The starting design is a nanobody that, as modelled, lies across a patch of helices and loops on thioredoxin from Ignisphaera aggregans. A computed evaluation of a computed structure, rather than an experiment, stands behind every contact and every effect on binding described here.

Target sequence: MHGRCNVVIGNKYEDFESNSEVSKILDRIVSEYSRGSNLGRNACCNIPLNGVIFAKSYREFIDALESCKVVFVLITTTHCPYCKLFKPIFYRTAEQYSSKAAFIEVNADFVPEAALMFNVYSTPTTVVLIDGKVADGLIGYIPANYFKEYIDNLLDDIKCIQS

Starting nanobody: QVQLQESGGGLVQPGGSLRLSCAASGRTISDDDMSWFRQAPGKEREFVAVAYAEDGDTFYADSVQGRFTVSRDDAKNTVYLQMNSLKPEDTAVYYCAIIGDASREDGQDYWGQGTQVTVSS

In silico complex, binder last:
């Protein structure tokens, strides 16, 4: 319950309807992923990845969501000490698994749509997507051993070709 | 009952050194990531350093990188913070912590009471 920071969203985003907007965005991602599968190999990732993708804008964030079948989205805020504590674990884990999954960092102070899209109200939070669908939300700090075990168990069920 | 007790704070001149200790009781810390935070008057608590349980890795805030060293002695159930080349802006109450993991059964944070470090001429 402790060890988290609140996400504060400005009033210009009050009209963002998370269910409708999320459904449209995720439907497009799922459609594009199905088209890729129909046209080629069952690859884990669409492009070679090395480490974390740092999404600095909404467009960068949306594009990054399409990079792999399995995506981990770390949502942060600028002055959150618990985000600072968790980032090295996320970065090291991304280096270990980047051939199998995408790891995206996005700061909700600059890209509040990322927090709104997934109903994220505290940071750090790691959203897990599989084939464009939200599979899980890991709230708070995650020690390295537990994160690796989580990923290994998740990926045991994913049958795709590493890039 | 988990308790963290910091010690080793005090008054030091700029450029000086201090070594903080954090003794844990009620819990064996060998599997815990052990963190140091600090809070100056009127400011938000900030991250300083962490000693990860896995691989003996460490990580530091930019403001202390190269000056502070965190270490652990799991046999003594204790973590240390060696602070060198101290500056007035290092003045704060320093806290040892085990930050709770929301995905574990025990999601509770454990904090020490803190130890004052004052860097002043």

Residues are numbered sequentially along each chain, not by an antibody convention. The nanobody's framework residues Phe37 and Phe47, with Val50, Tyr52 and Phe59 of CDR2 and Ile99 of CDR3, cover a largely nonpolar helical surface made of the target's Pro81, Tyr82, Lys84, Leu85, Pro88 and Ile89. Asp55 and Asp57 of CDR2 form salt bridges with the target's Arg92, and Asp33 of CDR1 packs against and hydrogen-bonds to its Tyr141. From CDR3, Asp101 reaches the target's Pro143 and Asp109 its N-terminus. This design is the first template, meaning the best design so far, on which each variant is built and against which it is judged.

Introduced into the template, Ala102Val/Arg104Gln/Asp109Gly produces a large loss in predicted binding. All three sit in CDR3. In the template, Ala102 grazes the target's Ile139 and Tyr141, Arg104 has no steady partner, and Asp109 lies against the target's His2 while hydrogen-bonding to the backbone of Gly3. Glycine gives up that side chain and valine adds branched bulk close to the target, but the variant cannot be placed reliably, and the mutations cannot be judged separately.

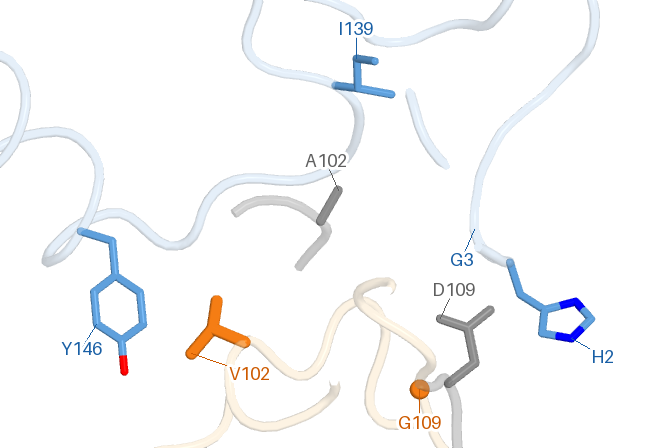
Ala102Val and Asp109Gly near the target's His2, Gly3 and Ile139, with the variant laid onto the template's pose, old side chains in gray, new ones in orange and target residues in blue. Each close-up shows one of several predicted models, with close polar atoms joined by dashes; some don't hold up in repeat predictions, and the text doesn't count them.

The Tyr52Lys variant's modelled grip on the target is far looser than before. Tyr52, in CDR2, rests on the target's Pro88 and Ile89 and hydrogen-bonds to the backbone of Leu85. With lysine, no dependable binding mode emerges. A flexible, charged chain is probably a poor substitute for a flat ring on this nonpolar surface.

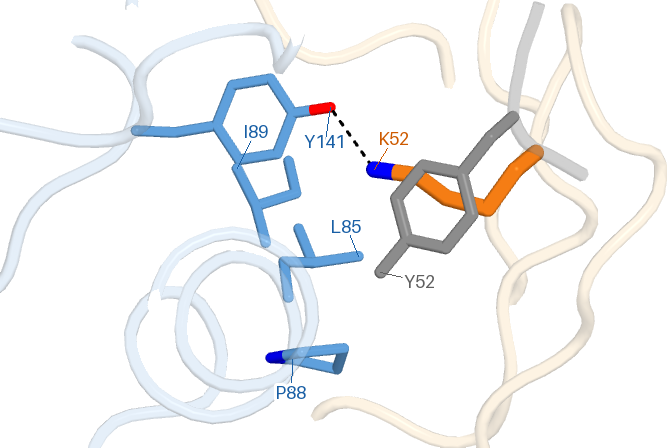
Tyr52Lys beside the target's Leu85, Pro88, Ile89 and Tyr141.

The predicted consequence of Tyr52Phe/Asp55Pro/Asp109Gln is greatly weakened binding, with the complex left uncertain. Phenylalanine keeps the ring at 52 but lacks the hydroxyl that can bond to the target's Leu85 backbone. Proline at 55 cannot form a salt bridge with the target's Arg92, and glutamine at 109 puts a longer, neutral side chain where aspartate meets His2 and Gly3. Any of these could matter, so this does not establish that the hydroxyl is essential.

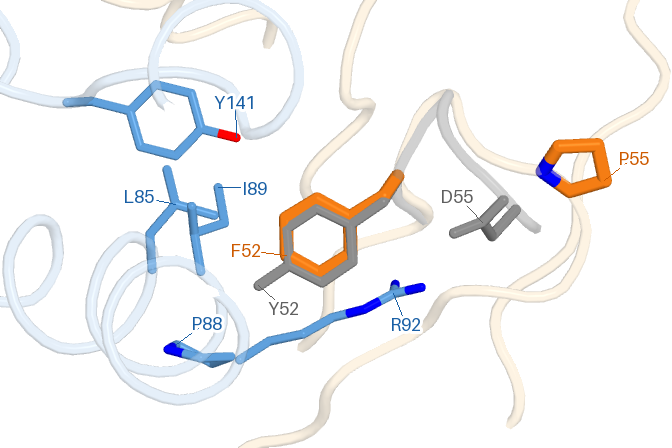
Tyr52Phe and Asp55Pro near the target's Leu85, Pro88, Ile89 and Arg92, with the variant laid onto the template's pose.

The modelling suggests that Glu54Asn/Gly100Asp/Arg104Phe greatly loosens binding relative to the template. These positions contribute little direct contact: Glu54 in CDR2 only brushes the target's Ala144, Asn145 and Lys148, Gly100 in CDR3 just reaches Tyr141, and Arg104 holds nothing steadily. The variant has no trustworthy placement, and the old contacts do not explain so large a loss.

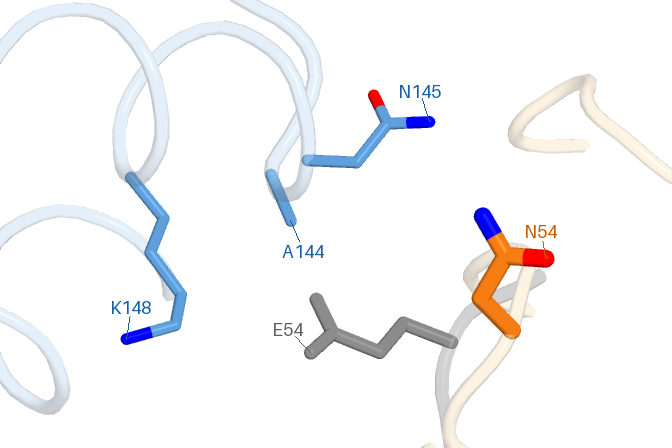
Glu54Asn facing the target's Ala144, Asn145 and Lys148.

When Arg104Trp alone is introduced into the template, predicted binding declines sharply. The arginine has no lasting target contact to lose, yet with tryptophan the nanobody no longer docks convincingly. The effect may be indirect, perhaps through the conformation of CDR3 or the loss of a positive charge in a rather acidic loop.

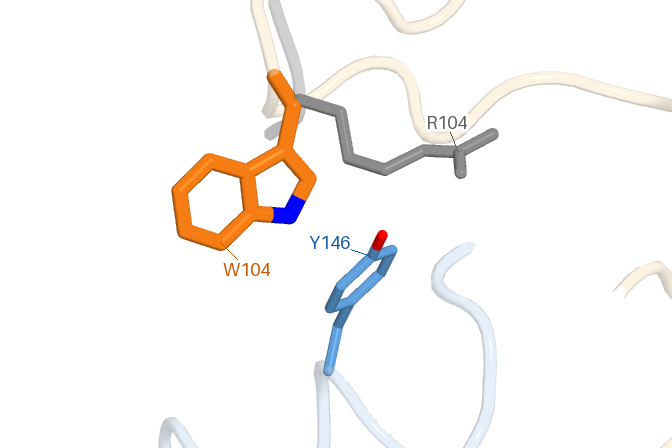
Arg104Trp with the target's Tyr146.

Made in the same template, Gly100Pro produces a large loss in computed binding and leaves the pose unresolved. Gly100 has only a glancing contact with the target's Tyr141, so the backbone is the likelier explanation. Glycine can adopt angles that other residues disfavor, and proline is the most restricted of all.

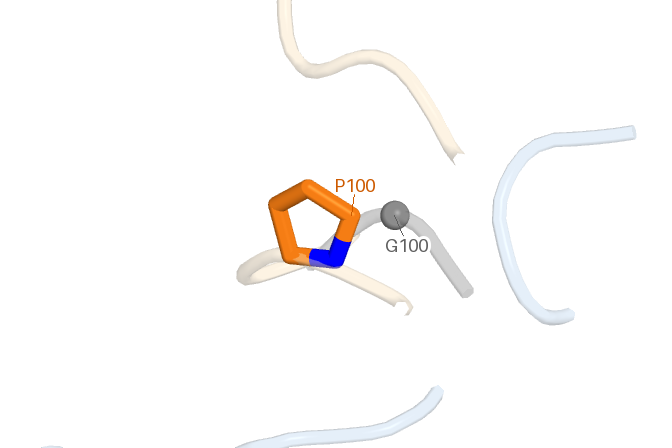
Gly100Pro, with no target residue close enough to be drawn.

The Arg104Tyr variant's predicted grip is looser than before, a clear loss though a smaller one than with tryptophan. Again a residue with no steady target contact is replaced, and again the complex becomes uncertain. The contacts offer no explanation, but every variant that removes this arginine has fared worse, which suggests that it supports CDR3 in some way.

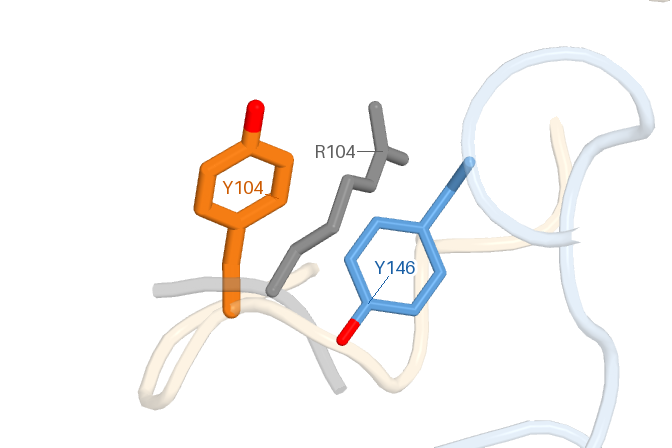
Arg104Tyr with the target's Tyr146.

For Asp55Tyr/Asp57Ser/Glu105Pro, the computed consequence is strengthened binding. The salt bridges to the target's Arg92 are given up: Ser57 hydrogen-bonds to the arginine instead, and Tyr55 lightly touches the target's Lys148. Position 105, in CDR3, has no steady contact before or after. Elsewhere in that loop, Ile99 now packs against the target's Tyr141, and Ala102 makes a backbone-to-backbone hydrogen bond with the same residue. Proline might be steadying CDR3 against the target, although no single mutation can take the credit. This variant becomes the template.

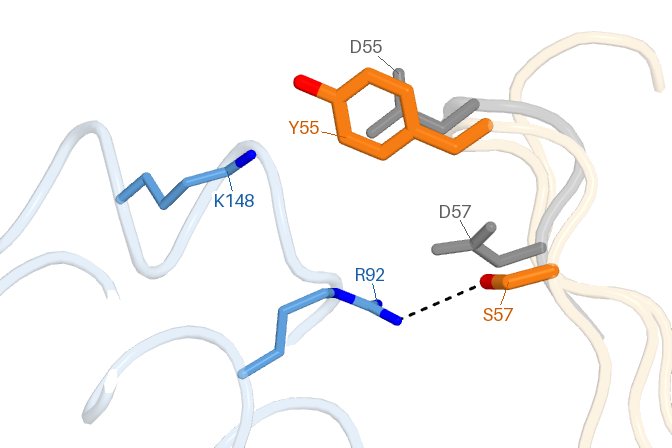
Asp55Tyr and Asp57Ser beside the target's Arg92 and Lys148.

The modelled complex suggests that Glu54Pro leaves binding about the same as in the new template. There, Glu54 forms a salt bridge with the target's Lys148, whereas proline makes no steady contact. An ion pair at the edge of an interface often contributes little because water competes for both charges, and that may be the case here. The template keeps its glutamate.

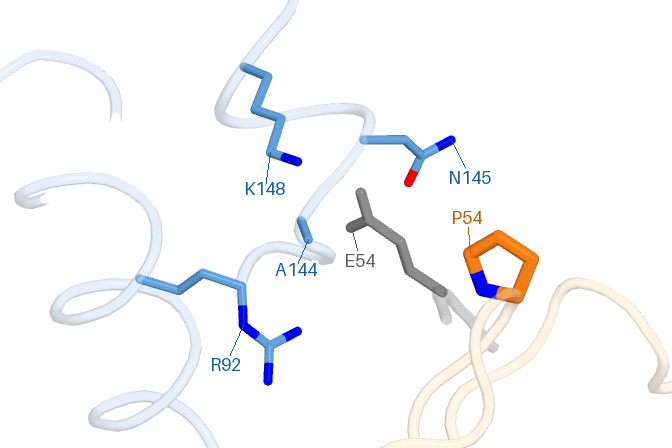
Glu54Pro near the target's Arg92, Ala144, Asn145 and Lys148.

When Gly100Leu is introduced, binding is predicted to fall steeply. The glycine's light touch on the target's Tyr141 gives way to a complex that cannot be modelled with confidence. Leucine and proline each fare badly alone, as does aspartate in combination. Since these residues are so different, the simplest inference is that CDR3 needs glycine's small size or backbone freedom at this point.

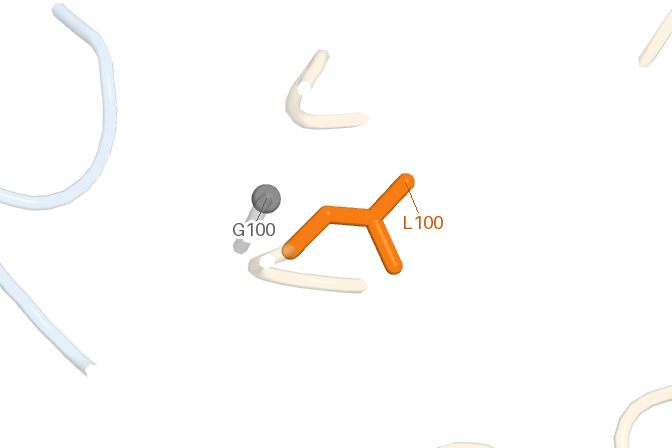
Gly100Leu, with no target residue near enough to be drawn.

Placed in the template, Ala102Pro produces a large predicted loss in binding. Ala102 sits against the target's Gly140 and shares a backbone hydrogen bond with Tyr141, while the proline variant finds no reliable fit. Proline has no amide hydrogen to donate, and its ring could crowd or distort this close approach of the two chains. A need for a small residue would also fit the earlier variant containing valine.

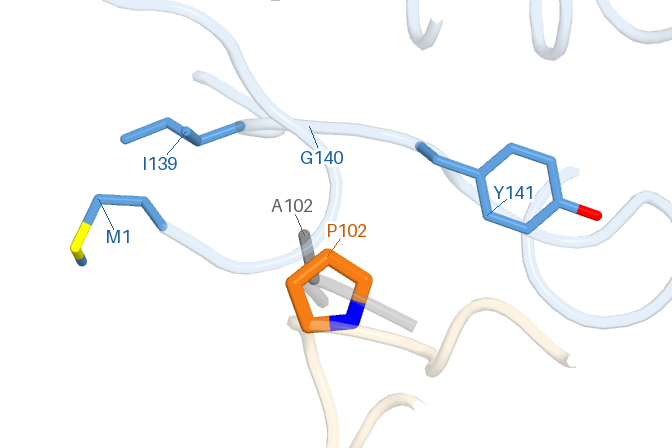
Ala102Pro next to the target's Ile139, Gly140 and Tyr141.

The Asp109Glu variant's computed hold on the target is much looser than before. Glutamate still packs against the target's His2, but the hydrogen bond to the Gly3 backbone is gone. The framework suffers too, with Phe37 losing the target's Tyr82 and Phe47 losing Lys84. Because the charge is unchanged, length is the likely problem: one extra methylene may shift how the nanobody sits on the helical surface. The variants carrying glycine or glutamine here are also consistent with a preference for aspartate.

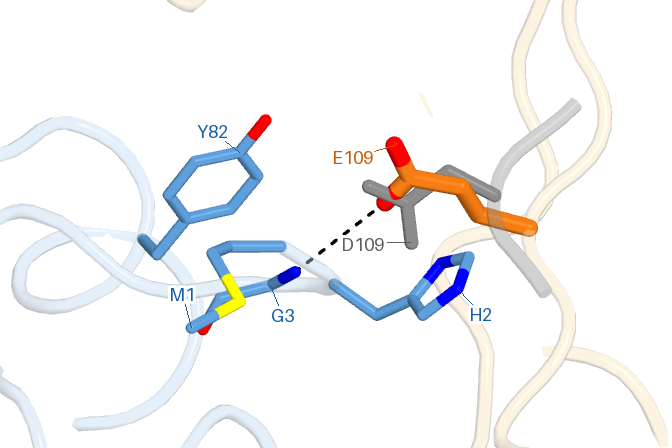
Asp109Glu among the target's Met1, His2, Gly3 and Tyr82.

The expected consequence of Ile99Leu is weakened binding. Ile99 spans the target's helical Tyr82 and Leu85 and its loop residue Tyr141. Leucine keeps the helical contacts but loses Tyr141, and although the nanobody's Asp101 now packs against that tyrosine, this does not make up the difference. The two side chains are isomers, so shape seems to matter, with isoleucine's branch near the backbone better suited to the space. Isoleucine stays.

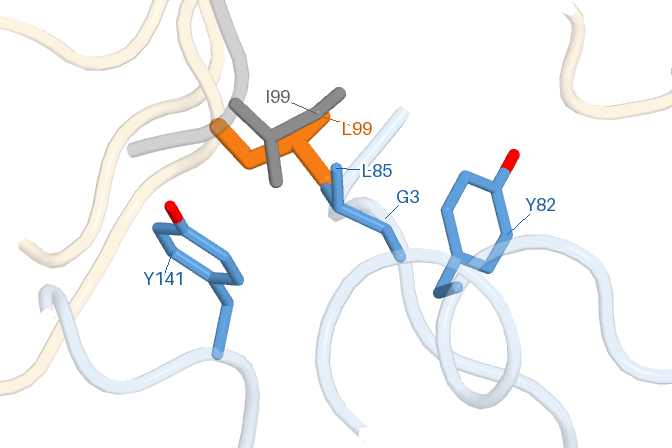
Ile99Leu with the target's Tyr82, Leu85 and Tyr141.

The modelled complex suggests that Asp101Phe tightens binding relative to the template. The aspartate, in CDR3, lies against the target's Pro143 and Tyr146, a surface with little to offset a negative charge. Phenylalanine keeps those contacts and adds Tyr141, plausibly because an aromatic ring packs well among proline and tyrosine rings. The backbone hydrogen bond from the nanobody's Ala102 to Tyr141 is lost, so that bond is apparently not indispensable. Phe101 is carried into the template.

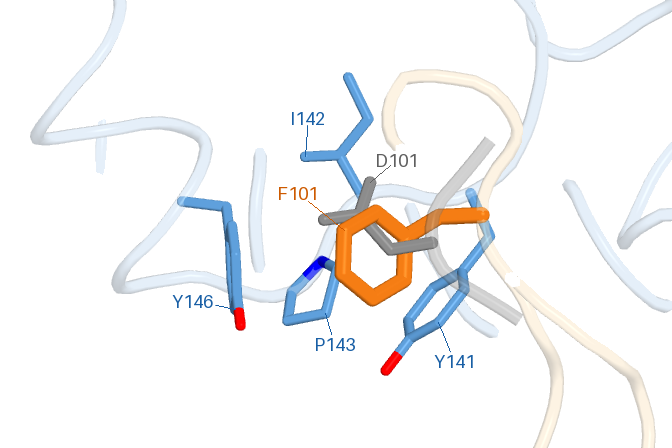
Asp101Phe against the target's Tyr141, Pro143 and Tyr146.

When Tyr55Asp is introduced into this template, predicted binding improves. The tyrosine, which by now packs against the target's Arg92, reverts to the original aspartate and restores the salt bridge. The nanobody's neighboring Glu54 also settles against the target's Ala144 and Asn145. A short acidic side chain appears to suit the arginine better than a bulky ring does, which suggests that the earlier triple mutation gained through Ser57, Pro105 or both. The reversion is kept.

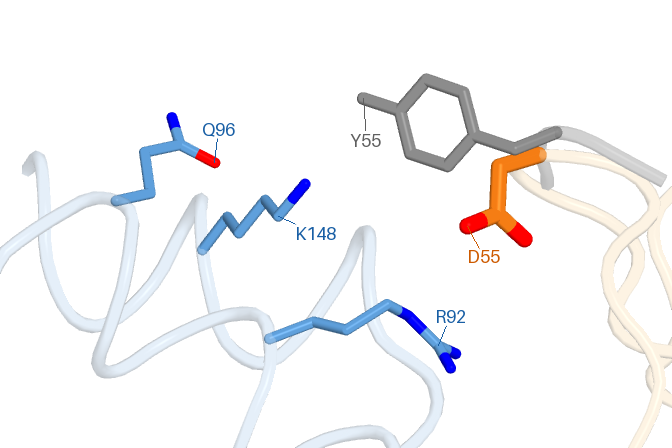
Tyr55Asp near the target's Arg92, Gln96 and Lys148.

This variant is the best of the run. It differs from the start by Asp57Ser/Asp101Phe/Glu105Pro, has a confidently modelled interface, and is predicted to bind far better.

Final nanobody: QVQLQESGGGLVQPGGSLRLSCAASGRTISDDDMSWFRQAPGKEREFVAVAYAEDGSTFYADSVQGRFTVSRDDAKNTVYLQMNSLKPEDTAVYYCAIIGFASRPDGQDYWGQGTQVTVSS

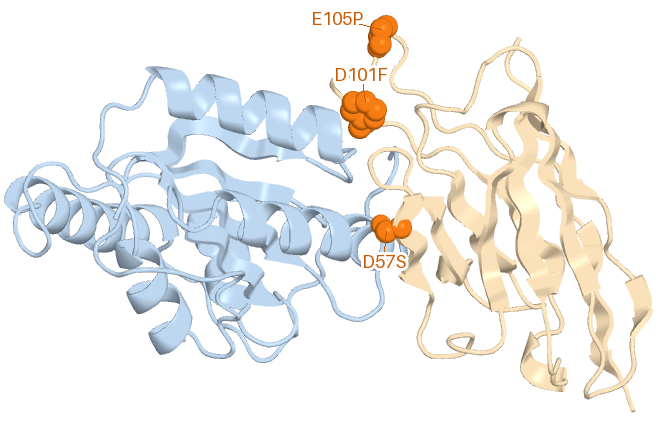
The whole final complex, with the target in pale blue, the nanobody in pale orange and the side chains that differ from the start as orange spheres.

For this target, the predictions favor aromatic and aliphatic cover over the helical surface from Pro81 to Ile89. The nanobody supplies it with Tyr52 and Ile99, together with Phe37, Phe47, Val50 and Phe59, which were never varied. The target's Tyr141, Pro143 and Tyr146 favor phenylalanine over aspartate at nanobody position 101, with Ile99 and Asp33 also engaging Tyr141. Its Arg92 is well served by aspartate at 55, with serine hydrogen-bonding from 57, while the salt bridge from the nanobody's Glu54 to Lys148 seems optional. Against the target's His2, aspartate remains the preferred residue at 109, even though its hydrogen bond to Gly3 is absent from the final model.

On the nanobody side, the predictions argue against lysine at 52, leucine at 99, proline at 102 and a longer acid at 109. They also favor keeping Gly100 and Arg104, which make little or no contact with the target but may hold CDR3 in a shape that fits it.